Interviewer: The target is the molybdopterin synthase sulfur carrier subunit from Actinomycetes: MKTVQTTETAVVTLTVRYFAAAKAAAGTAEEQLEVPAGATIDEALAAARSRHDTEFARVLERCSFLLDEVAVRDKSQVVHEGATLDVLPPFAGG

The starting binder is a nanobody: QVQLVESGGGLVQAGGSLRLSCAASGITFSGNALAWYRQDPGKQRALVARIFDDGETDYDDSVKGRFTISRDNAKNTVHLQMNSLKPEDTAVYYCNAFDPRRPYQYWGQGTQVTVSS

Modelled complex:
Amino acid sequence: MKTVQTTETAVVTLTVRYFAAAKAAAGTAEEQLEVPAGATIDEALAAARSRHDTEFARVLERCSFLLDEVAVRDKSQVVHEGATLDVLPPFAGG
Amino acid sequence: QVQLVESGGGLVQAGGSLRLSCAASGITFSGNALAWYRQDPGKQRALVARIFDDGETDYDDSVKGRFTISRDNAKNTVHLQMNSLKPEDTAVYYCNAFDPRRPYQYWGQGTQVTVSS
């Protein structure tokens, strides 16, 4: 039986930077996200989607990502405290 | 067998200008996001400027108004015009091409920029 009263999981803070069509869809050039320690890039993207509308989600589905300037090929990769996640659509203004 | 080759770095006095160039072989820059990054010893590479295929650009705040990124897809080149240089601009500068469709990125070997006071 899982105990509901565990101390809350530590959080990490990452910066998400939006470019081109992703910036237009997000309405901002960047934002800070807090996610549980151990969260994956996929989970961080889900957190970003929950803060935005359906158009953002649609644009995000076509985007590629850099984590700390390294191309993301595996979104199950864990994000670390202070990471920067860049969101790049396939074509700017696209 | 992809190769990105930077040129145009060197030693310049503060207030001076340099123009960095990067030429690619083995890939076509068209469709890629192109960028210049800088690296200080012991640190991760940091974005200086990026230019998308449609010409949209983004700059680090510290270089806005002083640096201009441009691209020429026909010549398969990307450039960084660096004006009003400061000693703080001293770093190794790397050319980067990111193909969002794969996704995949390519790096040059870097060119040293040194700005003396």

How does it sit?

Designer: Numbering each chain sequentially, the binder's CDR2 residues R50, F52, E56 and D58, with framework L47, cover the target's F19, A20 and L88. CDR3 lies across the target's S64, L66, R73 and P90, while the binder's Y37 and Q105 meet its E69. All structures and binding effects here are predicted from computer models, not measured.

Interviewer: The backbone of the binder's P103, in CDR3, hydrogen-bonds to the target's R73. Is predicted binding better after P103W?

Designer: No, it's far worse, and the binder has no reliable placement. Tryptophan may be too bulky here. The starting design remains the template, the best so far, on which each new design is built.

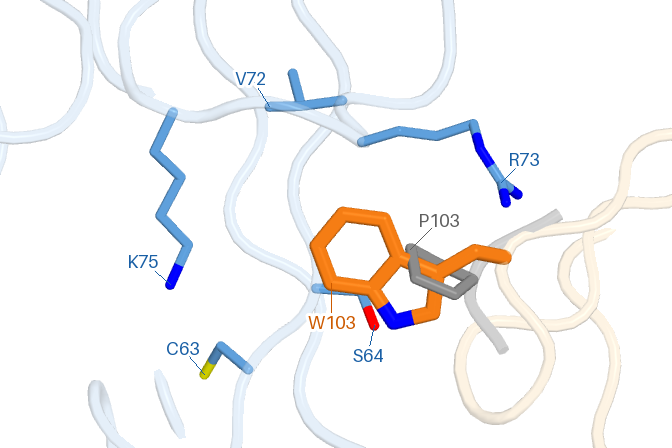
P103W near the target's S64, V72 and R73, with the old side chain gray, the new one orange and target residues blue. Here and below, any dashes link polar atoms that lie close in one sampled model; only those that persist from model to model count as bonds in the text.

Interviewer: Assume D53Y in CDR2, where the aspartate only grazes the target's F91. Is binding predicted to drop?

Designer: Yes, steeply, and the pose becomes uncertain. A large, rigid ring may be hard to fit against that target loop.

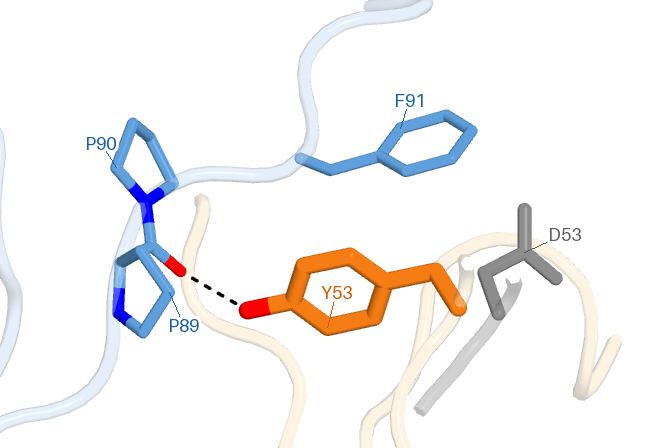
D53Y beside the target's P89, P90 and F91.

Interviewer: The binder's F29, in CDR1, has no lasting contact, and E56 rests on the target's A20. How would F29D/E56D change engagement?

Designer: It's predicted to weaken it, with no dependable pose. F29 may support its own loop, but the two mutations can't be separated here.

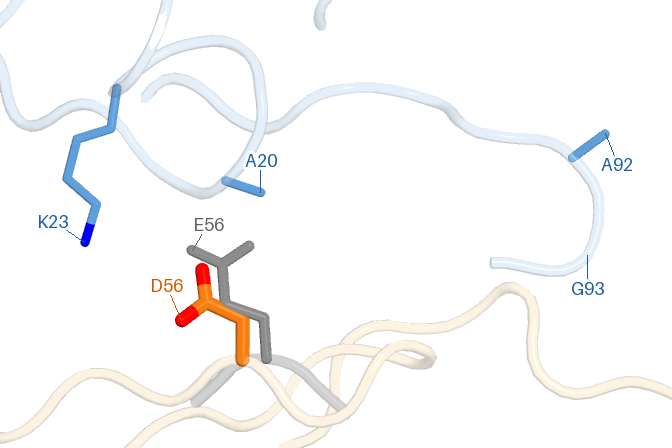
E56D with the target's A20, K23, A92 and G93.

Interviewer: The binder's F98, in CDR3, lies against the target's S64, L66 and L88, and P103 has its backbone bond to R73. F98Y/P103L: keep or toss?

Designer: Keep; predicted binding improves, and this becomes the template. Y98 retains those contacts, reaches A71 and hydrogen-bonds to S64, while the binder's P100 loses its backbone bond to that serine. L103 keeps the bond to R73 and also leans against it. A hydroxyl suits the polar edge of a greasy patch, and leucine suits arginine's hydrocarbon stem, so either could be helping.

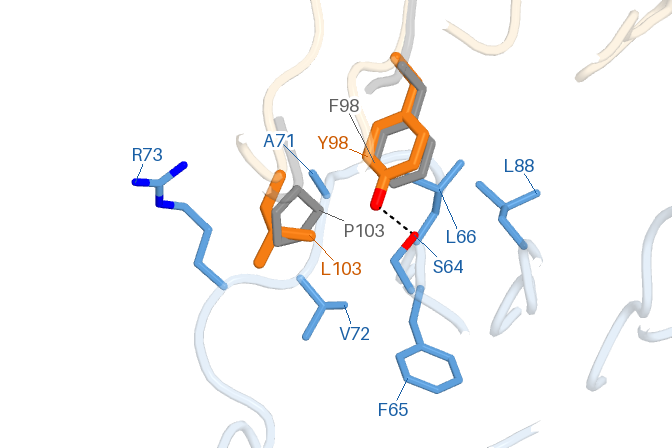
F98Y/P103L among the target's S64, L66, A71, R73 and L88.

Interviewer: In this template, the binder's D53 rests on the target's F91, and N32 in CDR1 makes no consistent contact. Is predicted binding better after N32I/D53Y?

Designer: No, much worse. I32 finds no steady partner, while Y53 spreads over the target's P89, P90 and F91. The binder's R50 and E56 gain salt bridges to E69 and K23, but R50 leaves L88 and nears the like-charged R17, L47 leaves F19, and D58 loses its bridge to K23. The tyrosine may win local contact by displacing the rest of the interface.

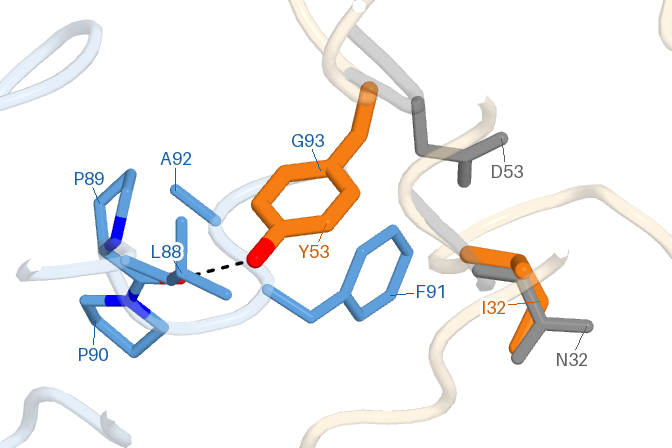
N32I/D53Y with the target's L88, P89, P90 and F91.

Interviewer: The binder's D58 touches the target's F19 and forms that salt bridge with K23. Assume D58E. Is binding predicted to drop?

Designer: Yes, sharply. Glutamate keeps both interactions, so the contacts don't explain the loss.

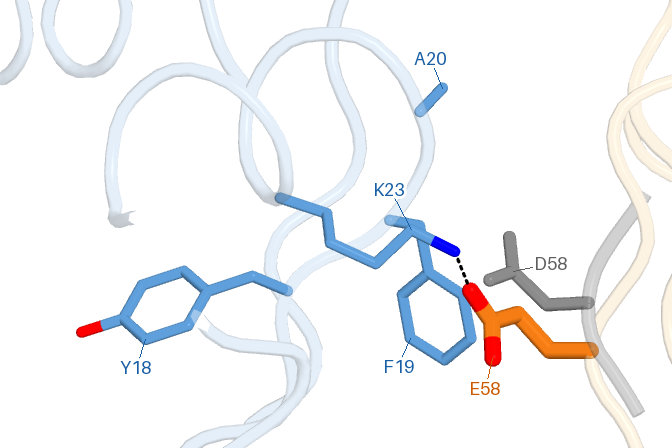
D58E next to the target's F19, A20 and K23.

Interviewer: The binder's L103 meets the target's R73 through both packing and a backbone bond. How would L103F change engagement?

Designer: It greatly weakens predicted engagement and leaves the placement unclear. Together with the tryptophan result, that suggests aromatic rings fit poorly here.

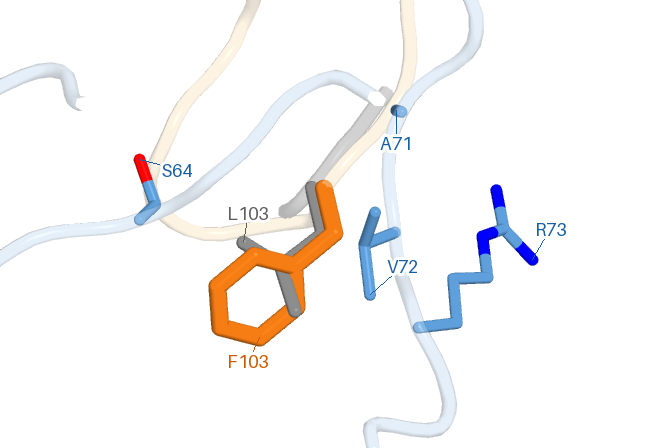
L103F near the target's A71, V72 and R73.

Interviewer: N32I/D58E changes the binder's uninvolved N32 and the aspartate touching the target's F19 and K23. Keep or toss?

Designer: Toss; predicted binding is far worse. I32 stays uninvolved, while E58 keeps both contacts and adds a hydrogen bond to the target's A20 backbone. D58E alone is already costly, and the extra bond brings no rescue.

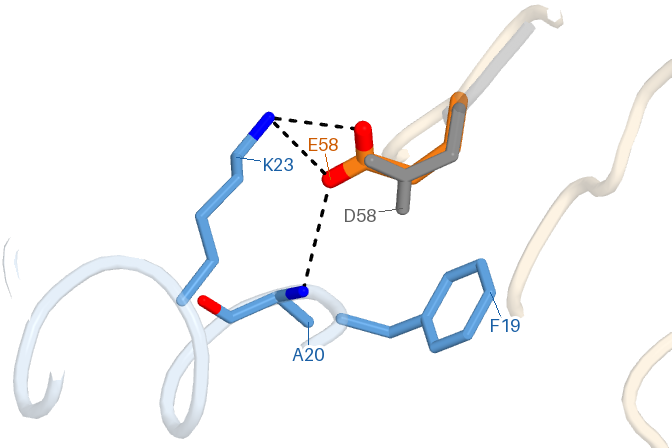
D58E with the target's F19, A20 and K23.

Interviewer: The binder's P100 sits against the target's F91, and D58 against F19 and K23. Is predicted binding better after D58N/P100K?

Designer: No, far worse, with no trustworthy pose. Asparagine can't form the salt bridge, and lysine gives up proline's hold on the CDR3 backbone. Either might be responsible.

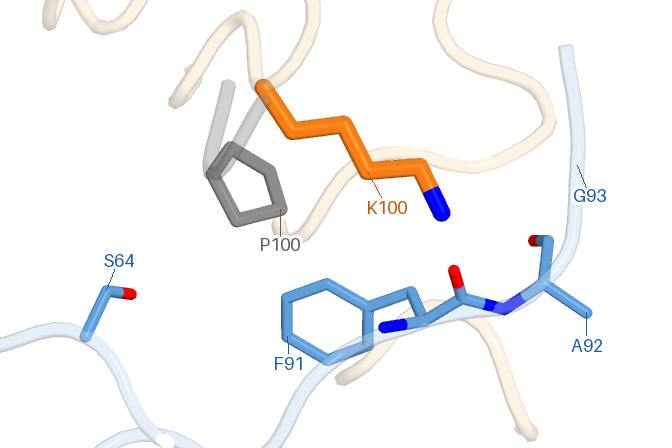
P100K overlaid on the template's pose, with the target's S64, F91 and A92.

Interviewer: Assume R101E/L103R, where the binder's R101 has no regular partner and L103 lies on the target's R73. Is binding predicted to drop?

Designer: Yes, a long way, and the models don't settle on a pose. Arginine beside R73 could be repelled, though the charge reversal at 101 may also matter.

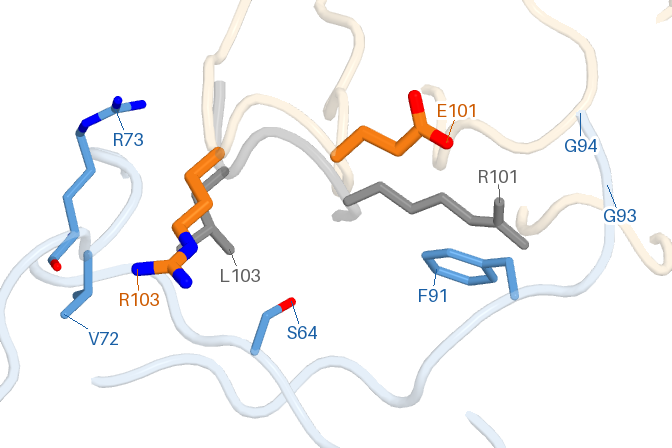
R101E/L103R overlaid on the template's pose, with the target's S64, R73 and F91.

Interviewer: How would P100V/L103G change engagement, given that these binder residues touch the target's F91 and R73, respectively?

Designer: It's predicted to weaken it severely, leaving the binder's position in doubt. Glycine has no side chain to offer R73, and both mutations probably loosen CDR3.

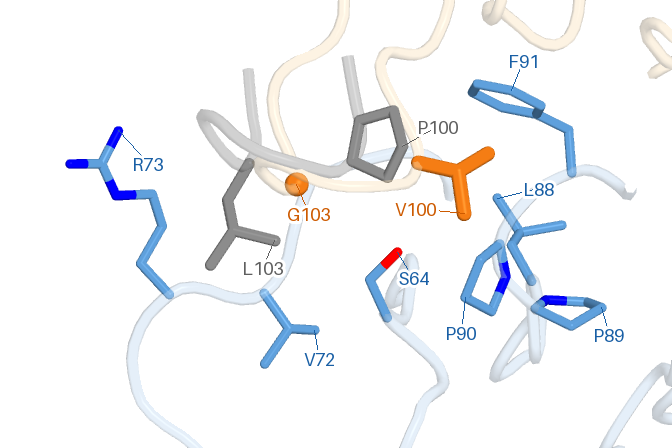
P100V/L103G with the target's R73, P90 and F91.

Interviewer: The binder's Y98 bonds to the target's S64 and covers L66, A71 and L88, while L103 holds R73. Y98N/L103I: keep or toss?

Designer: Toss; predicted binding falls heavily, and no convincing pose emerges. Asparagine can hydrogen-bond but is probably too small and polar to cover those leucines. The isoleucine may contribute too.

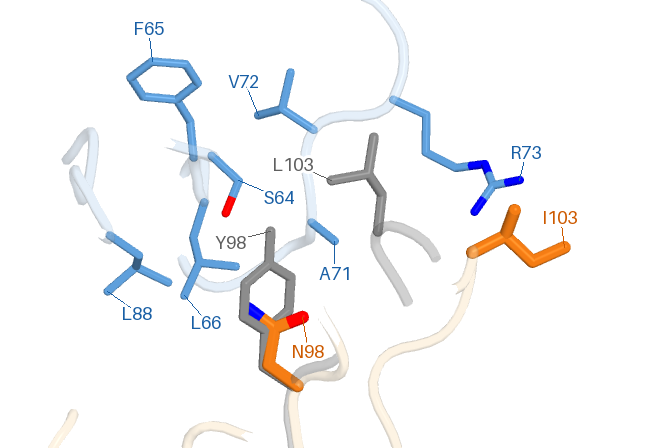
Y98N/L103I overlaid on the template's pose, with the target's S64, L66, R73 and L88.

Interviewer: Is predicted binding better after L103I alone, at that same contact with the target's R73?

Designer: No, it's worse, though less so than the pair, which implicates Y98N there. I103 keeps both interactions with R73 and adds the target's A71, so the contacts give no reason for the decline. Branching close to the backbone may suit this loop less well.

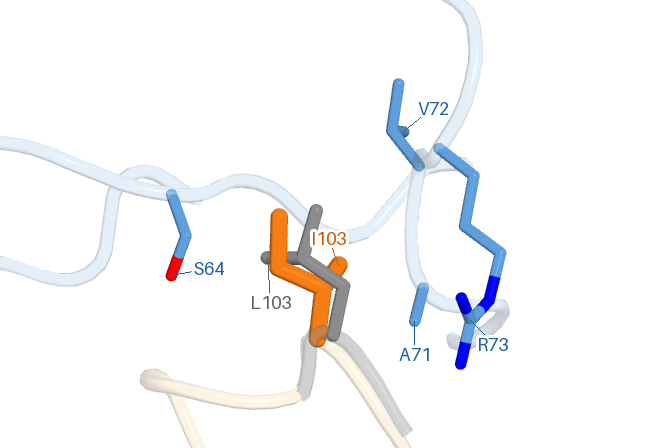
L103I beside the target's A71, V72 and R73.

Interviewer: The binder's R50 lies on the target's F19 and L88 and forms a salt bridge with D86, while R101 has no steady partner. Assume R50V/R101S. Is binding predicted to drop?

Designer: Yes, drastically, with no well-defined pose. Valine has neither arginine's reach nor its charge, a plausible cause, although R101S isn't tested separately.

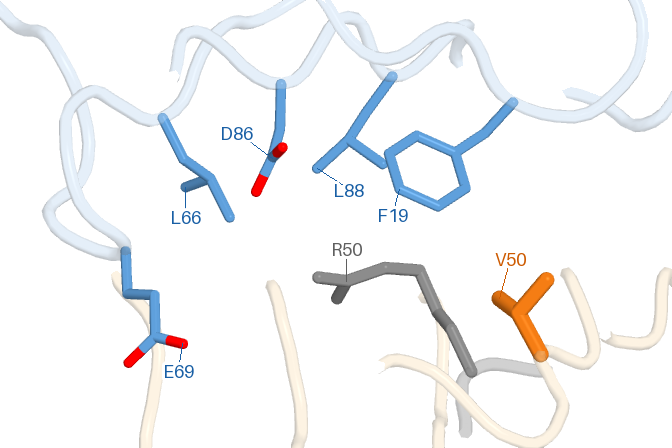
R50V among the target's F19, L66, D86 and L88.

Interviewer: How would R50F/E56D change engagement? That alters the same arginine and the binder's glutamate on the target's A20.

Designer: Predicted engagement is much weaker. F50 keeps only the target's L88, D56 touches A92 instead of A20, and the binder's Y37 loses a hydrogen bond to E69. Both designs lacking R50 fare badly, suggesting that hydrophobic contact can't replace its pairing with D86, though each carries a second mutation.

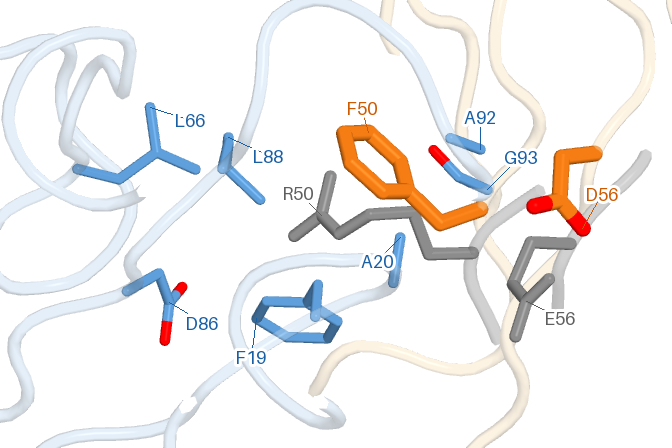
R50F/E56D with the target's F19, A20, D86, L88 and A92.

Interviewer: The binder's G31, in CDR1, just brushes the target's F91, and Y98 spans S64, L66, A71 and L88. G31R/Y98R: keep or toss?

Designer: Toss; predicted binding is far poorer and the pose is unresolved. R98 would put a charge against two leucines, and R31 adds bulk where there was none. Either could hurt.

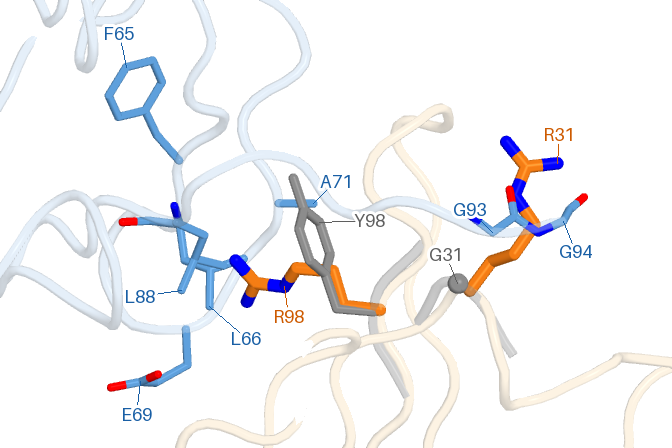
G31R/Y98R overlaid on the template's pose, with the target's L66, E69, A71 and L88.

Interviewer: The binder's F52 touches the target's F19, A20, L88, P89 and F91, and D53 touches F91. Is predicted binding better after F52M/D53L?

Designer: Yes, far better, and this is the new template. M52 keeps F19, A20 and L88 but lets go of P89 and F91, while L53 covers F91 and A92. Flexible methionine may settle more easily, and leucine replaces a charge beside a nonpolar loop without tyrosine's large ring. The credit belongs to the pair.

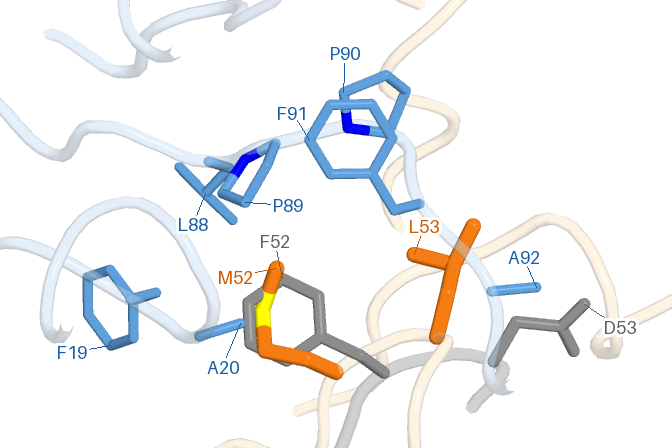
F52M/D53L against the target's F19, A20, L88, F91 and A92.

Interviewer: Assume A33L/L53D, where the binder's A33, in CDR1, skims the target's L88, and L53 covers F91 and A92. Is binding predicted to drop?

Designer: Yes, by a lot, and the placement turns unreliable. Aspartate returns a charge to that nonpolar loop, and L33 may crowd the interface. Their shares are unknown.

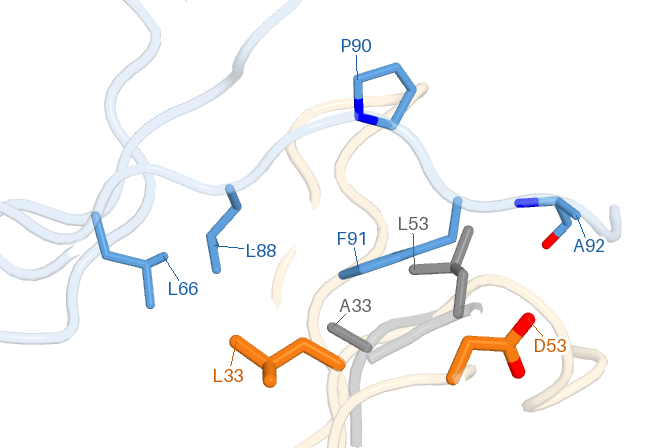
A33L/L53D near the target's L88, P90, F91 and A92.

Interviewer: The binder's E56 still rests on the target's A20. How would E56D alone change engagement?

Designer: It's predicted to strengthen it, so it carries forward. D56 stays on A20, hydrogen-bonds to its backbone and forms a salt bridge with K23. The binder's T57 gains a backbone bond to K23, while Y104 loses touch with R73. The shorter side chain seems to position its charge better. The earlier losses with E56D may therefore reflect F29D and R50F, or the different templates.

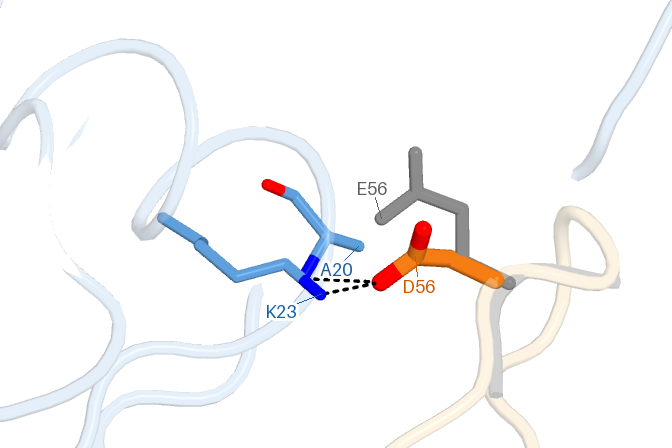
E56D beside the target's A20 and K23.

Interviewer: Which design comes out best overall?

Designer: That one, carrying F52M/D53L/E56D/F98Y/P103L. Its interface is modelled with confidence, and its predicted binding is far better than the start's.

Its sequence is: QVQLVESGGGLVQAGGSLRLSCAASGITFSGNALAWYRQDPGKQRALVARIMLDGDTDYDDSVKGRFTISRDNAKNTVHLQMNSLKPEDTAVYYCNAYDPRRLYQYWGQGTQVTVSS

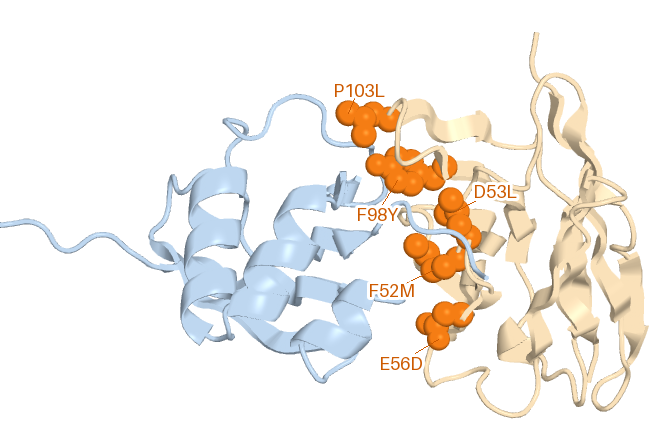
The whole final complex, with the target pale blue, the binder pale orange and side chains that differ from the start as orange spheres.

Interviewer: What does this target want from a binder?

Designer: The predictions favor a nonpolar center with precisely placed polar partners around it. On the binder, M52 covers the target's F19, A20 and L88, and L53 covers F91 and A92. Y98 shields L66 and L88 while bonding to S64, and leucine is the preferred shape at 103, against R73. R50 supplies a long, positive side chain for the target's D86, short acids at 56 and 58 pair with its helical K23, and Y37 and Q105 hydrogen-bond to E69.

They disfavor aromatics or isoleucine at 103, tyrosine at 53 and glutamate at 58. Replacing R50, Y98 or P100 also looks risky, though that evidence comes from paired mutations. Added contacts alone are a poor guide, since several designs gain them and are still predicted to bind worse.